# Tuning a helical minibinder against organic hydroperoxide resistance protein

The target is organic hydroperoxide resistance protein from Pseudomonadota, a bacterial enzyme that detoxifies organic peroxides. The site is a largely nonpolar stretch of helix, bordered by strands and loops that carry some charged side chains.

Target sequence: MAVLYTTRATAFNGREGRVATEDGALALQLSRPREMGGSGIPGTNPEQLFAAGYAGCFGATLQALARARKITLERNEVTAEVGLVKRDEGGFVLSATLDIILSAISHEDAAALVEEAHRVCPYSNSIKATIDVQIRYQLA

The starting binder has 73 residues and lays two helices, joined by a short loop, across this site.

Starting sequence: SNNMSIEEREAQIFEEFMSAMTEILKSGAEELEKNAFDEDGFMNSLLKMAAAMLKNMARYAAALAQLEKEEKG

Co-folded model of the target and the binder:
């Protein structure tokens, strides 16, 4: 097995600090809502960042798989809803729901595409013990 | 090699993206599990993993944009 690329990011000063990649290509202010003990400074949070990355990764996977199958999607939209869950027995896990909108594709092809994307997505294979994932799609 | 077709180059860019994502998620999942009972640690682990995921997405998007530019030029 060969590692083709790696990247690193650093978080500074906790949930109201900042996060940045080594080269500064990504540099973002972090914040928590005041009702959760935060200062109210405008910023993002770990759940938003995870949701954006997951949605982007899955969408890119769908697009690449469609191209390999000679399918030209007119619409490919992935929305990720991510929650932080504290289990009754203790410990934190994430939950995720992916809502997918595709067009210019048959129901049969869409079902196959989504199933394959979920099967090959590194997310499903790498973190299933810490995340409960539900995937839904509709044609538009 | 520079004699790869556009389709082959696109596939290589995607493979690199998926390989990097796999490593980010594997390392991040191990850290999340390690910190499952430490709220601050769990959230810090999630933050670092998610930021790396987004940088990998940006790199992938940039590589595809560059390939498209070369195709049109």
């Amino acid at each position: 097995m060969a590692v083709l690329y790696t990247t690193r990011a650093t978080a500074f000063n906790g949930r109201e600090g900042r996060v940045a990649t080594e080269d500064g290509a990504l540099a973002l202010q972090l914040s928590r809502p005041r009702e959760m003990g935060g200062s109210g400074i405008p910023g993002t949070n770990p759940e938003q960042l995870f949701a954006a990355g997951y949605a982007g990764c899955f969408g890119a996977t769908l697009q690449a798989l469609a191209r390999a199958r000679k399918i030209t999607l007119e619409r490919n939209e992935v929305t990720a809803e991510v929650g932080l869950v504290k289990r009754d027995e203790g410990g934190f896990v994430l939950s995720a729901t992916l809502d997918i909108i595709l067009s210019a594709i048959s129901h049969e092809d869409a079902a196959a595409l989504v199933e394959e994307a979920h099967r090959v997505c590194p997310y499903s294979n790498s973190i299933k013990a810490t995340i409960d994932v539900q995937i839904r799609y509709q044609l538009a | 090699s520079n004699n790869m077709s556009i389709e082959e180059r696109e596939a290589q860019i995607f493979e690199e993206f998926m390989s990097a994502m796999t490593e980010i998620l594997k390392s991040g999942a191990e850290e999340l599990e390690k910190n499952a009972f430490d709220e601050d640690g769990f959230m810090n682990s999630l933050l670092k993993m998610a930021a790396a995921m987004l940088k990998n997405m940006a790199r992938y998007a940039a590589a595809l944009a560059q390939l498209e530019k070369e195709e049109k030029g």

Every structure here is a model, and every gain, loss or lack of change is calculated rather than measured. Each candidate is compared with the parent sequence, the best design up to that point. Mutations always refer to binder residues.

## The middle of helix 2

Ala50Leu is predicted to diminish binding sharply. In the parent sequence, the alanine's methyl group rests against target Leu49 and Phe50. With leucine, the complex can no longer be modelled with confidence, so there are no new contacts to interpret. A likely explanation is that the helix lies too close to the target here to admit a larger side chain. Ala50 stays.

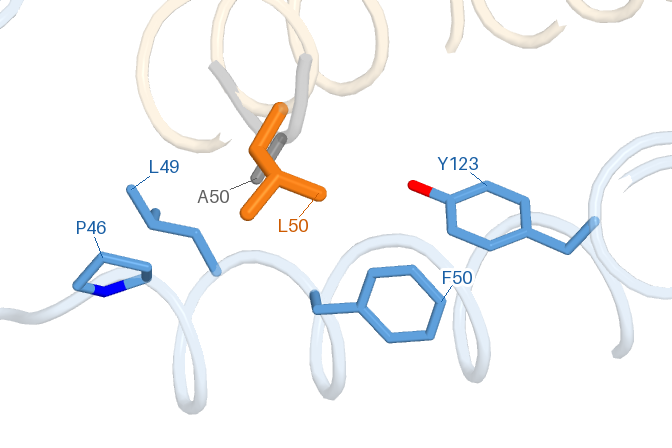
Ala50Leu beside target Pro46, Leu49, Phe50 and Tyr123, with the old side chain in gray, the new one in orange and target residues in blue. Throughout, dashed lines are the polar contacts of just the one model drawn; the discussion ignores those that don't recur across predictions.

## The connecting loop

With Ala36Lys, predicted affinity rises. Both residues form the same backbone-to-backbone hydrogen bond with target Phe92, an interaction that needs no particular side chain. Elsewhere, binder Glu33 loses its contact with target Thr130. These contacts do not explain the gain. Lys36 enters the parent sequence.

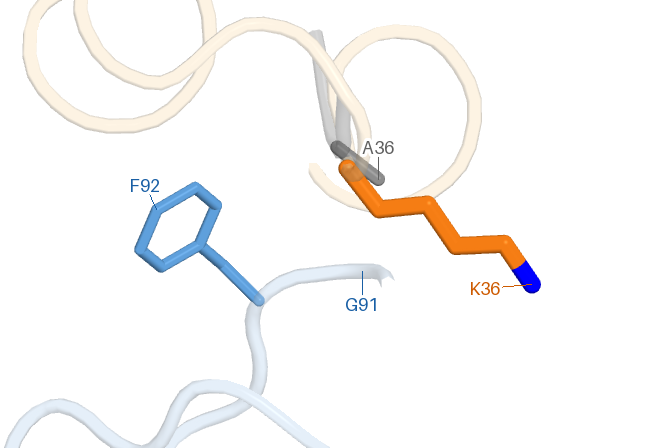
Ala36Lys next to target Gly91 and Phe92.

## The early turns of helix 1

The predicted effect of Phe14Gln is negative. The aromatic ring lies against target Thr61 and Ala64, whereas glutamine reaches only Ala64. Binder Glu15 picks up a contact with target Leu4, and binder Asp40 a salt bridge to target Arg15, but these evidently do not compensate. A broad nonpolar ring probably covers this patch better than a polar amide, and Phe14 is retained.

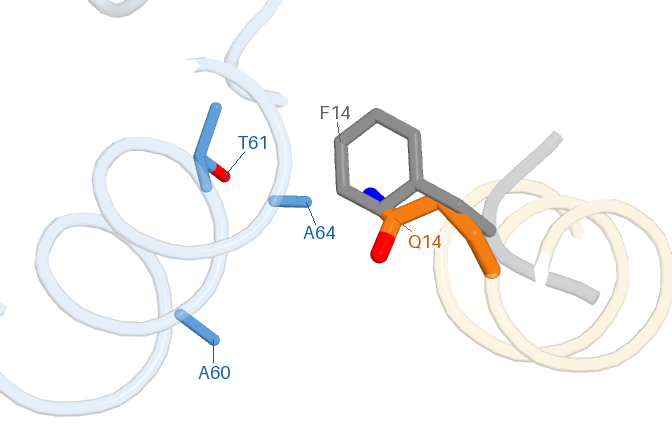
Phe14Gln with target Ala60, Thr61 and Ala64.

## Along helix 2 and its adjoining loop

Asp40Glu leaves predicted affinity essentially unchanged. Aspartate only grazes target Arg15, and the longer glutamate finds no stable partner. Keeping the charge while extending its reach seems to offer little at this peripheral position. The parent sequence keeps Asp40.

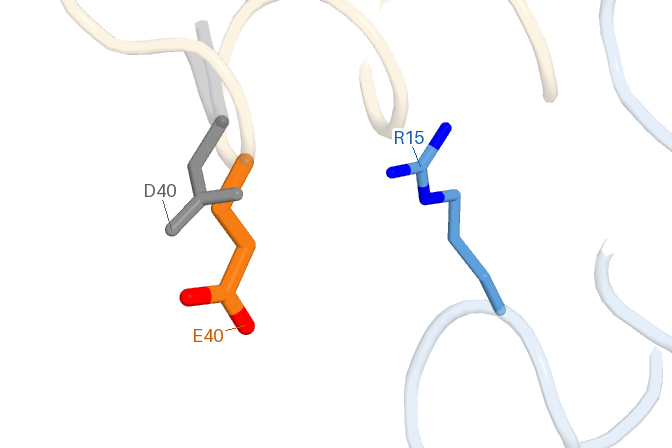
Asp40Glu near target Arg15.

Ala51Leu is predicted to boost binding. Alanine makes no lasting contact, while leucine reaches target Val19 and Leu49. The gain plausibly comes from burying nonpolar surface in space that alanine leaves empty. The same substitution one residue earlier has the opposite predicted effect, which suggests that available room matters as much as hydrophobicity. Leu51 is carried forward.

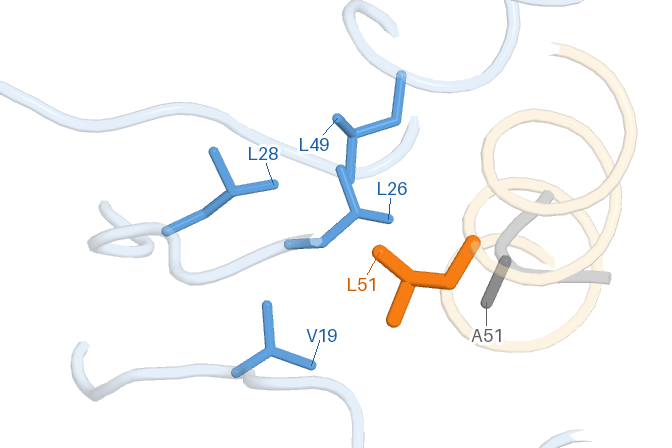
Ala51Leu among target Val19, Leu26, Leu28 and Leu49.

Predicted affinity falls with Leu46Met. Both side chains touch target Pro46, Glu47, Phe50 and Leu94, so the contacts alone do not account for the drop. Branched leucine may fill the space more snugly, or methionine may give up more flexibility on burial. Leu46 remains.

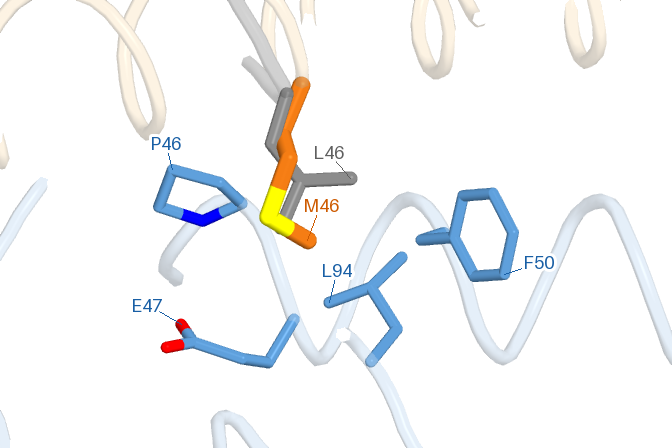
Leu46Met against target Pro46, Glu47, Phe50 and Leu94.

For Lys36Asn + Leu47Met, the predicted effect is negative. Asparagine preserves the backbone hydrogen bond to target Phe92 and removes a positive charge that, in the current parent sequence, sits near the similarly charged target Arg87. Methionine meets target Leu30 and Pro46, just as leucine does. Nothing in these contacts explains the loss, and it cannot be assigned to either mutation. Neither is adopted.

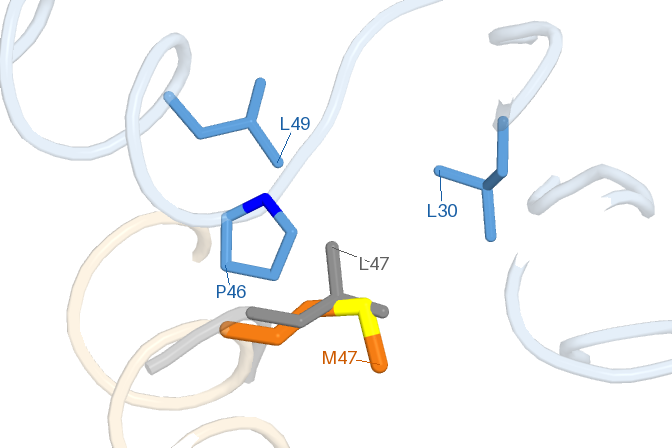
The Leu47Met mutation with target Leu30, Pro46 and Leu49.

The pair Met18Leu + Leu47Val is predicted to diminish binding. On helix 1, either residue at position 18 contacts target Pro122. On helix 2, valine holds on to target Pro46 but exchanges Leu30 for Val19. Valine is shorter than leucine and less favorable in a helix, which could contribute, although the change at position 18 may also be responsible. The parent sequence is unchanged.

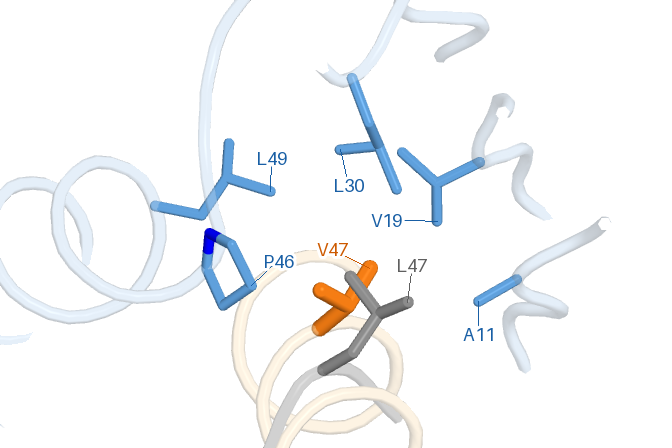
The Leu47Val mutation amid target Ala11, Val19, Leu30, Pro46 and Leu49.

## The far end of helix 1

Ala29Trp has no appreciable predicted effect. Alanine touches only target Ile127. Tryptophan adds target Phe50, Leu94 and Ser126, and hydrogen-bonds to the Ser126 backbone. The cost of accommodating the large ring may offset these interactions; in any case, a more extensive interface need not mean tighter predicted binding. Ala29 stays.

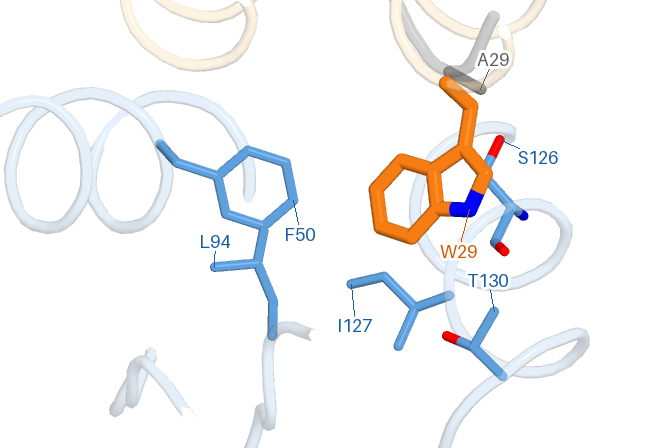
Ala29Trp with target Phe50, Leu94, Ser126, Ile127 and Thr130.

## Side chains of the loop and helix 2

Predicted affinity holds steady with Lys36Ala + Lys55Ala. Ala36 keeps the backbone bond to target Phe92 and removes the like-charge pairing with target Arg87. At position 55, contact shifts from target Thr7 to Thr21. Since this candidate reverses an earlier predicted gain at no net cost, either the mutations offset each other or Lys36 matters less in this background. Both lysines are kept.

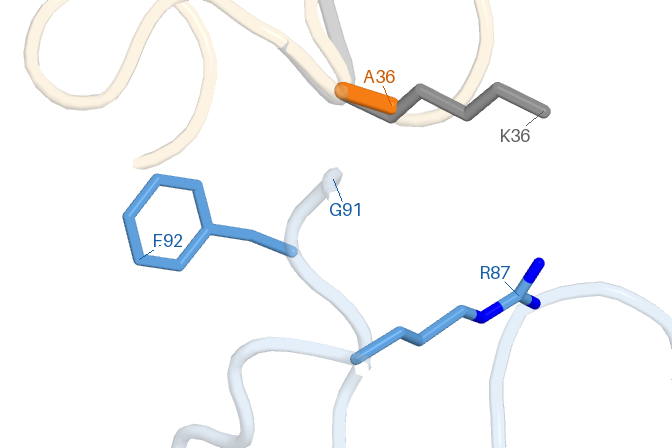
The Lys36Ala mutation near target Arg87, Gly91 and Phe92.

The predicted effect of Met43Glu is positive. Methionine lies against target Arg15, Pro46, Glu47 and Leu84. Glutamate keeps Arg15 and Pro46, loses Leu84, reaches target Met36 and forms a salt bridge with Arg15. Binder Phe42 also gains a contact with target Thr130. The salt bridge is the likeliest source of the improvement, apparently outweighing the nearby negative charge of target Glu47. Glu43 joins the parent sequence.

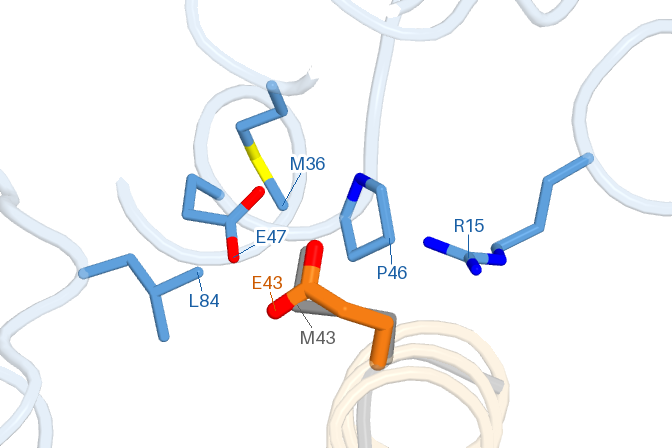
Met43Glu surrounded by target Arg15, Met36, Pro46, Glu47 and Leu84.

Leu47Ile lowers predicted affinity. Both isomers contact target Leu30 and Pro46. Elsewhere, binder Glu16 gains target Leu4 and binder Glu43 gains target Leu84, while binder Phe42 loses target Thr130. Isoleucine branches closer to the backbone and may fit this spot less comfortably. A preference for leucine's shape would also agree with the methionine and valine candidates, though only this one isolates the position. Leu47 is retained.

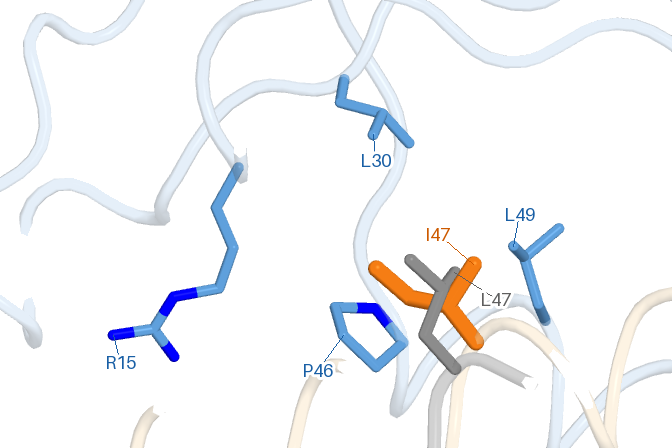
Leu47Ile with target Arg15, Leu30, Pro46 and Leu49.

## The inward faces of both helices

Met21Tyr + Met49Ile is predicted to diminish binding. Tyrosine keeps methionine's contacts with target Cys57 and Pro122 and adds target Tyr123, but isoleucine at position 49 no longer reaches target Phe50. Binder Phe17 loses target Ala60, binder Leu32 and Phe42 lose target Thr130, and binder Glu43 gains target Leu84. The scattered losses suggest a shift in how the helices sit, which either mutation could cause. Both methionines remain.

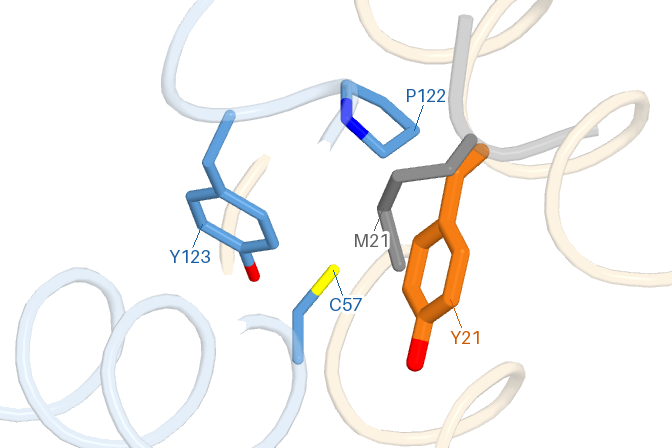
The Met21Tyr mutation beside target Cys57, Pro122 and Tyr123.

Leu25Met + Met57Leu is predicted to boost binding. Met25 keeps leucine's contacts with target Pro122 and Tyr123 and extends to target Ile127. Leu57 covers target Gly56 and Cys57, as methionine did. Binder Glu7 also gains a salt bridge to target Lys70, and binder Met18 a contact with target Cys121, while binder Phe42 loses target Thr130. Methionine's longer reach at position 25 may help, but the credit belongs to the pair. Both mutations are carried forward.

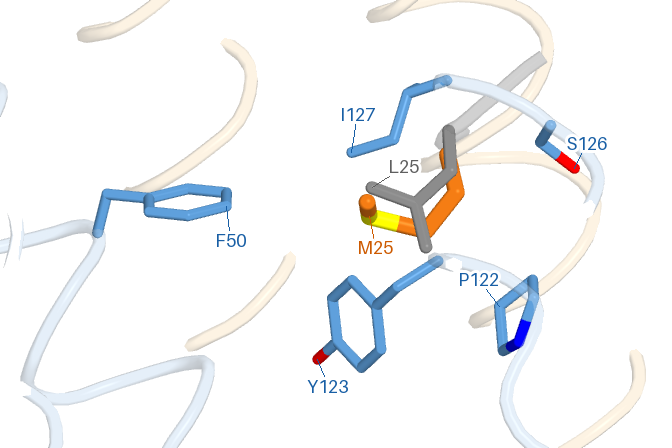
The Leu25Met mutation with target Phe50, Pro122, Tyr123, Ser126 and Ile127.

## The periphery

With Ala11Gln, predicted affinity is about the same. Neither side chain at this helix 1 position makes a persistent contact with the target, so the added amide presumably meets solvent. Binder Met18 loses target Cys121 without evident cost. Ala11 stays.

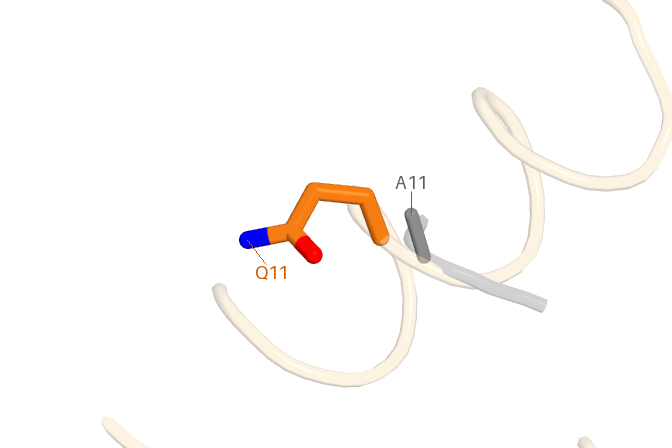
Ala11Gln, with no target residue near enough to be drawn.

The predicted effect of Asp38Ser is neutral. In the connecting loop, aspartate has no stable target partner and serine only brushes target Phe92. The contact between binder Met18 and target Cys121 again disappears. The negative charge seems to contribute little here, and the parent sequence keeps Asp38.

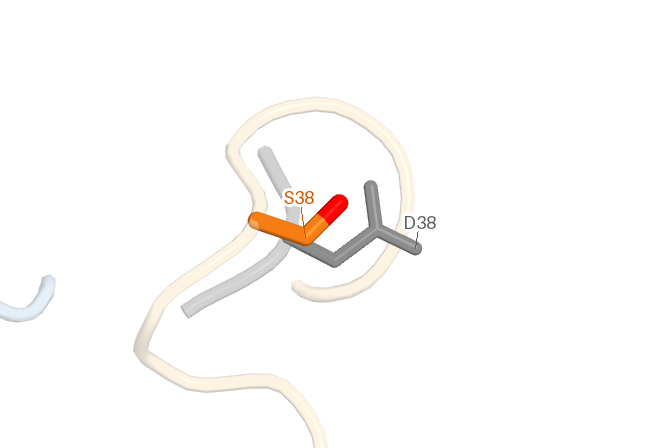
Asp38Ser, with no target residue close enough to show.

Arg59Ala is predicted to leave binding much as it is. Arginine, on helix 2, leans against target Tyr5, which alanine cannot reach. Binder Thr22 also loses target Pro122. These contacts appear dispensable, perhaps because holding a long, flexible arginine in place costs about as much as it returns. The mutation is not adopted.

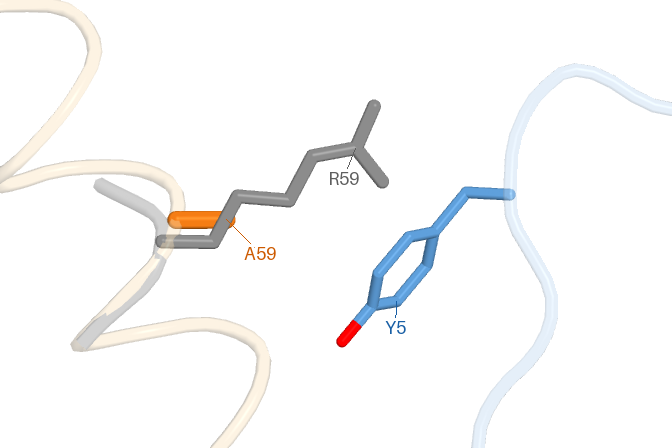
Arg59Ala beside target Tyr5.

Ser1Gly makes no real difference to predicted affinity. Neither residue at the binder's N-terminus engages the target steadily. Binder Met18 once more loses target Cys121, suggesting that this contact is marginal. Ser1 is kept.

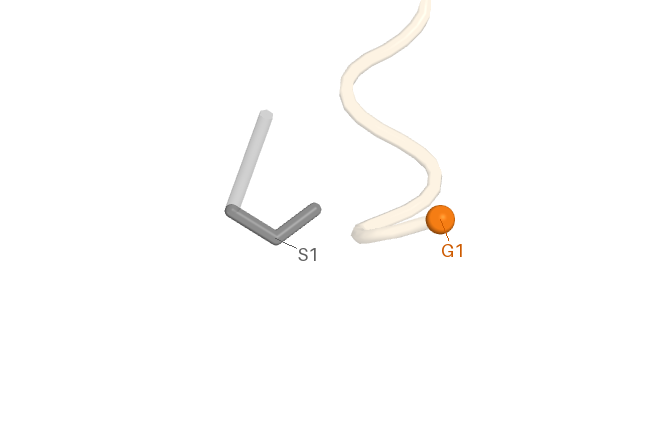
Ser1Gly, with the old binder superimposed on the new pose and no target residue near enough to be drawn.

## The resulting design

The best design carries Leu25Met + Ala36Lys + Met43Glu + Ala51Leu + Met57Leu. Its predicted affinity is far above that of the starting binder, and its interface is modelled with confidence.

Final sequence: SNNMSIEEREAQIFEEFMSAMTEIMKSGAEELEKNKFDEDGFENSLLKMALAMLKNLARYAAALAQLEKEEKG

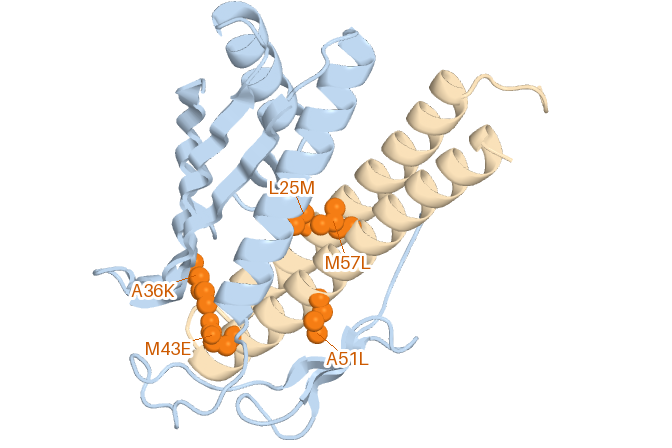
The whole final complex, with the target in pale blue, the binder in pale orange and side chains that differ from the start as orange spheres.

## What this target wants from a binder

The predictions favor a nonpolar face with closely matched side-chain shapes. On binder helix 2, they favor a small alanine at position 50 against target Leu49 and Phe50, and leucines at 46, 47 and 51 to cover the surface around target Val19, Leu30, Pro46 and Leu94. On helix 1, they prefer phenylalanine to glutamine at position 14, over target Thr61 and Ala64. Met25, by target Pro122, Tyr123 and Ile127, and Leu57, over target Gly56 and Cys57, are favored as a pair. Binder Met18, Met21 and Met49 are worth keeping, though each is tested only alongside another mutation.

Among polar interactions, the predictions favor glutamate at binder position 43, paired with target Arg15. The backbone bond from binder position 36 to target Phe92 persists with every residue tried; lysine is favored there, with uncertain cause. Binder Phe17, Phe42, Met53 and Leu54 also line the modelled interface, but their contributions are untested.

The predictions argue most strongly against bulk at binder position 50, and also against seemingly conservative swaps such as Leu46Met and Leu47Ile. Tryptophan at position 29 and the changes tried at 1, 11, 38, 40 and 59 bring no predicted benefit.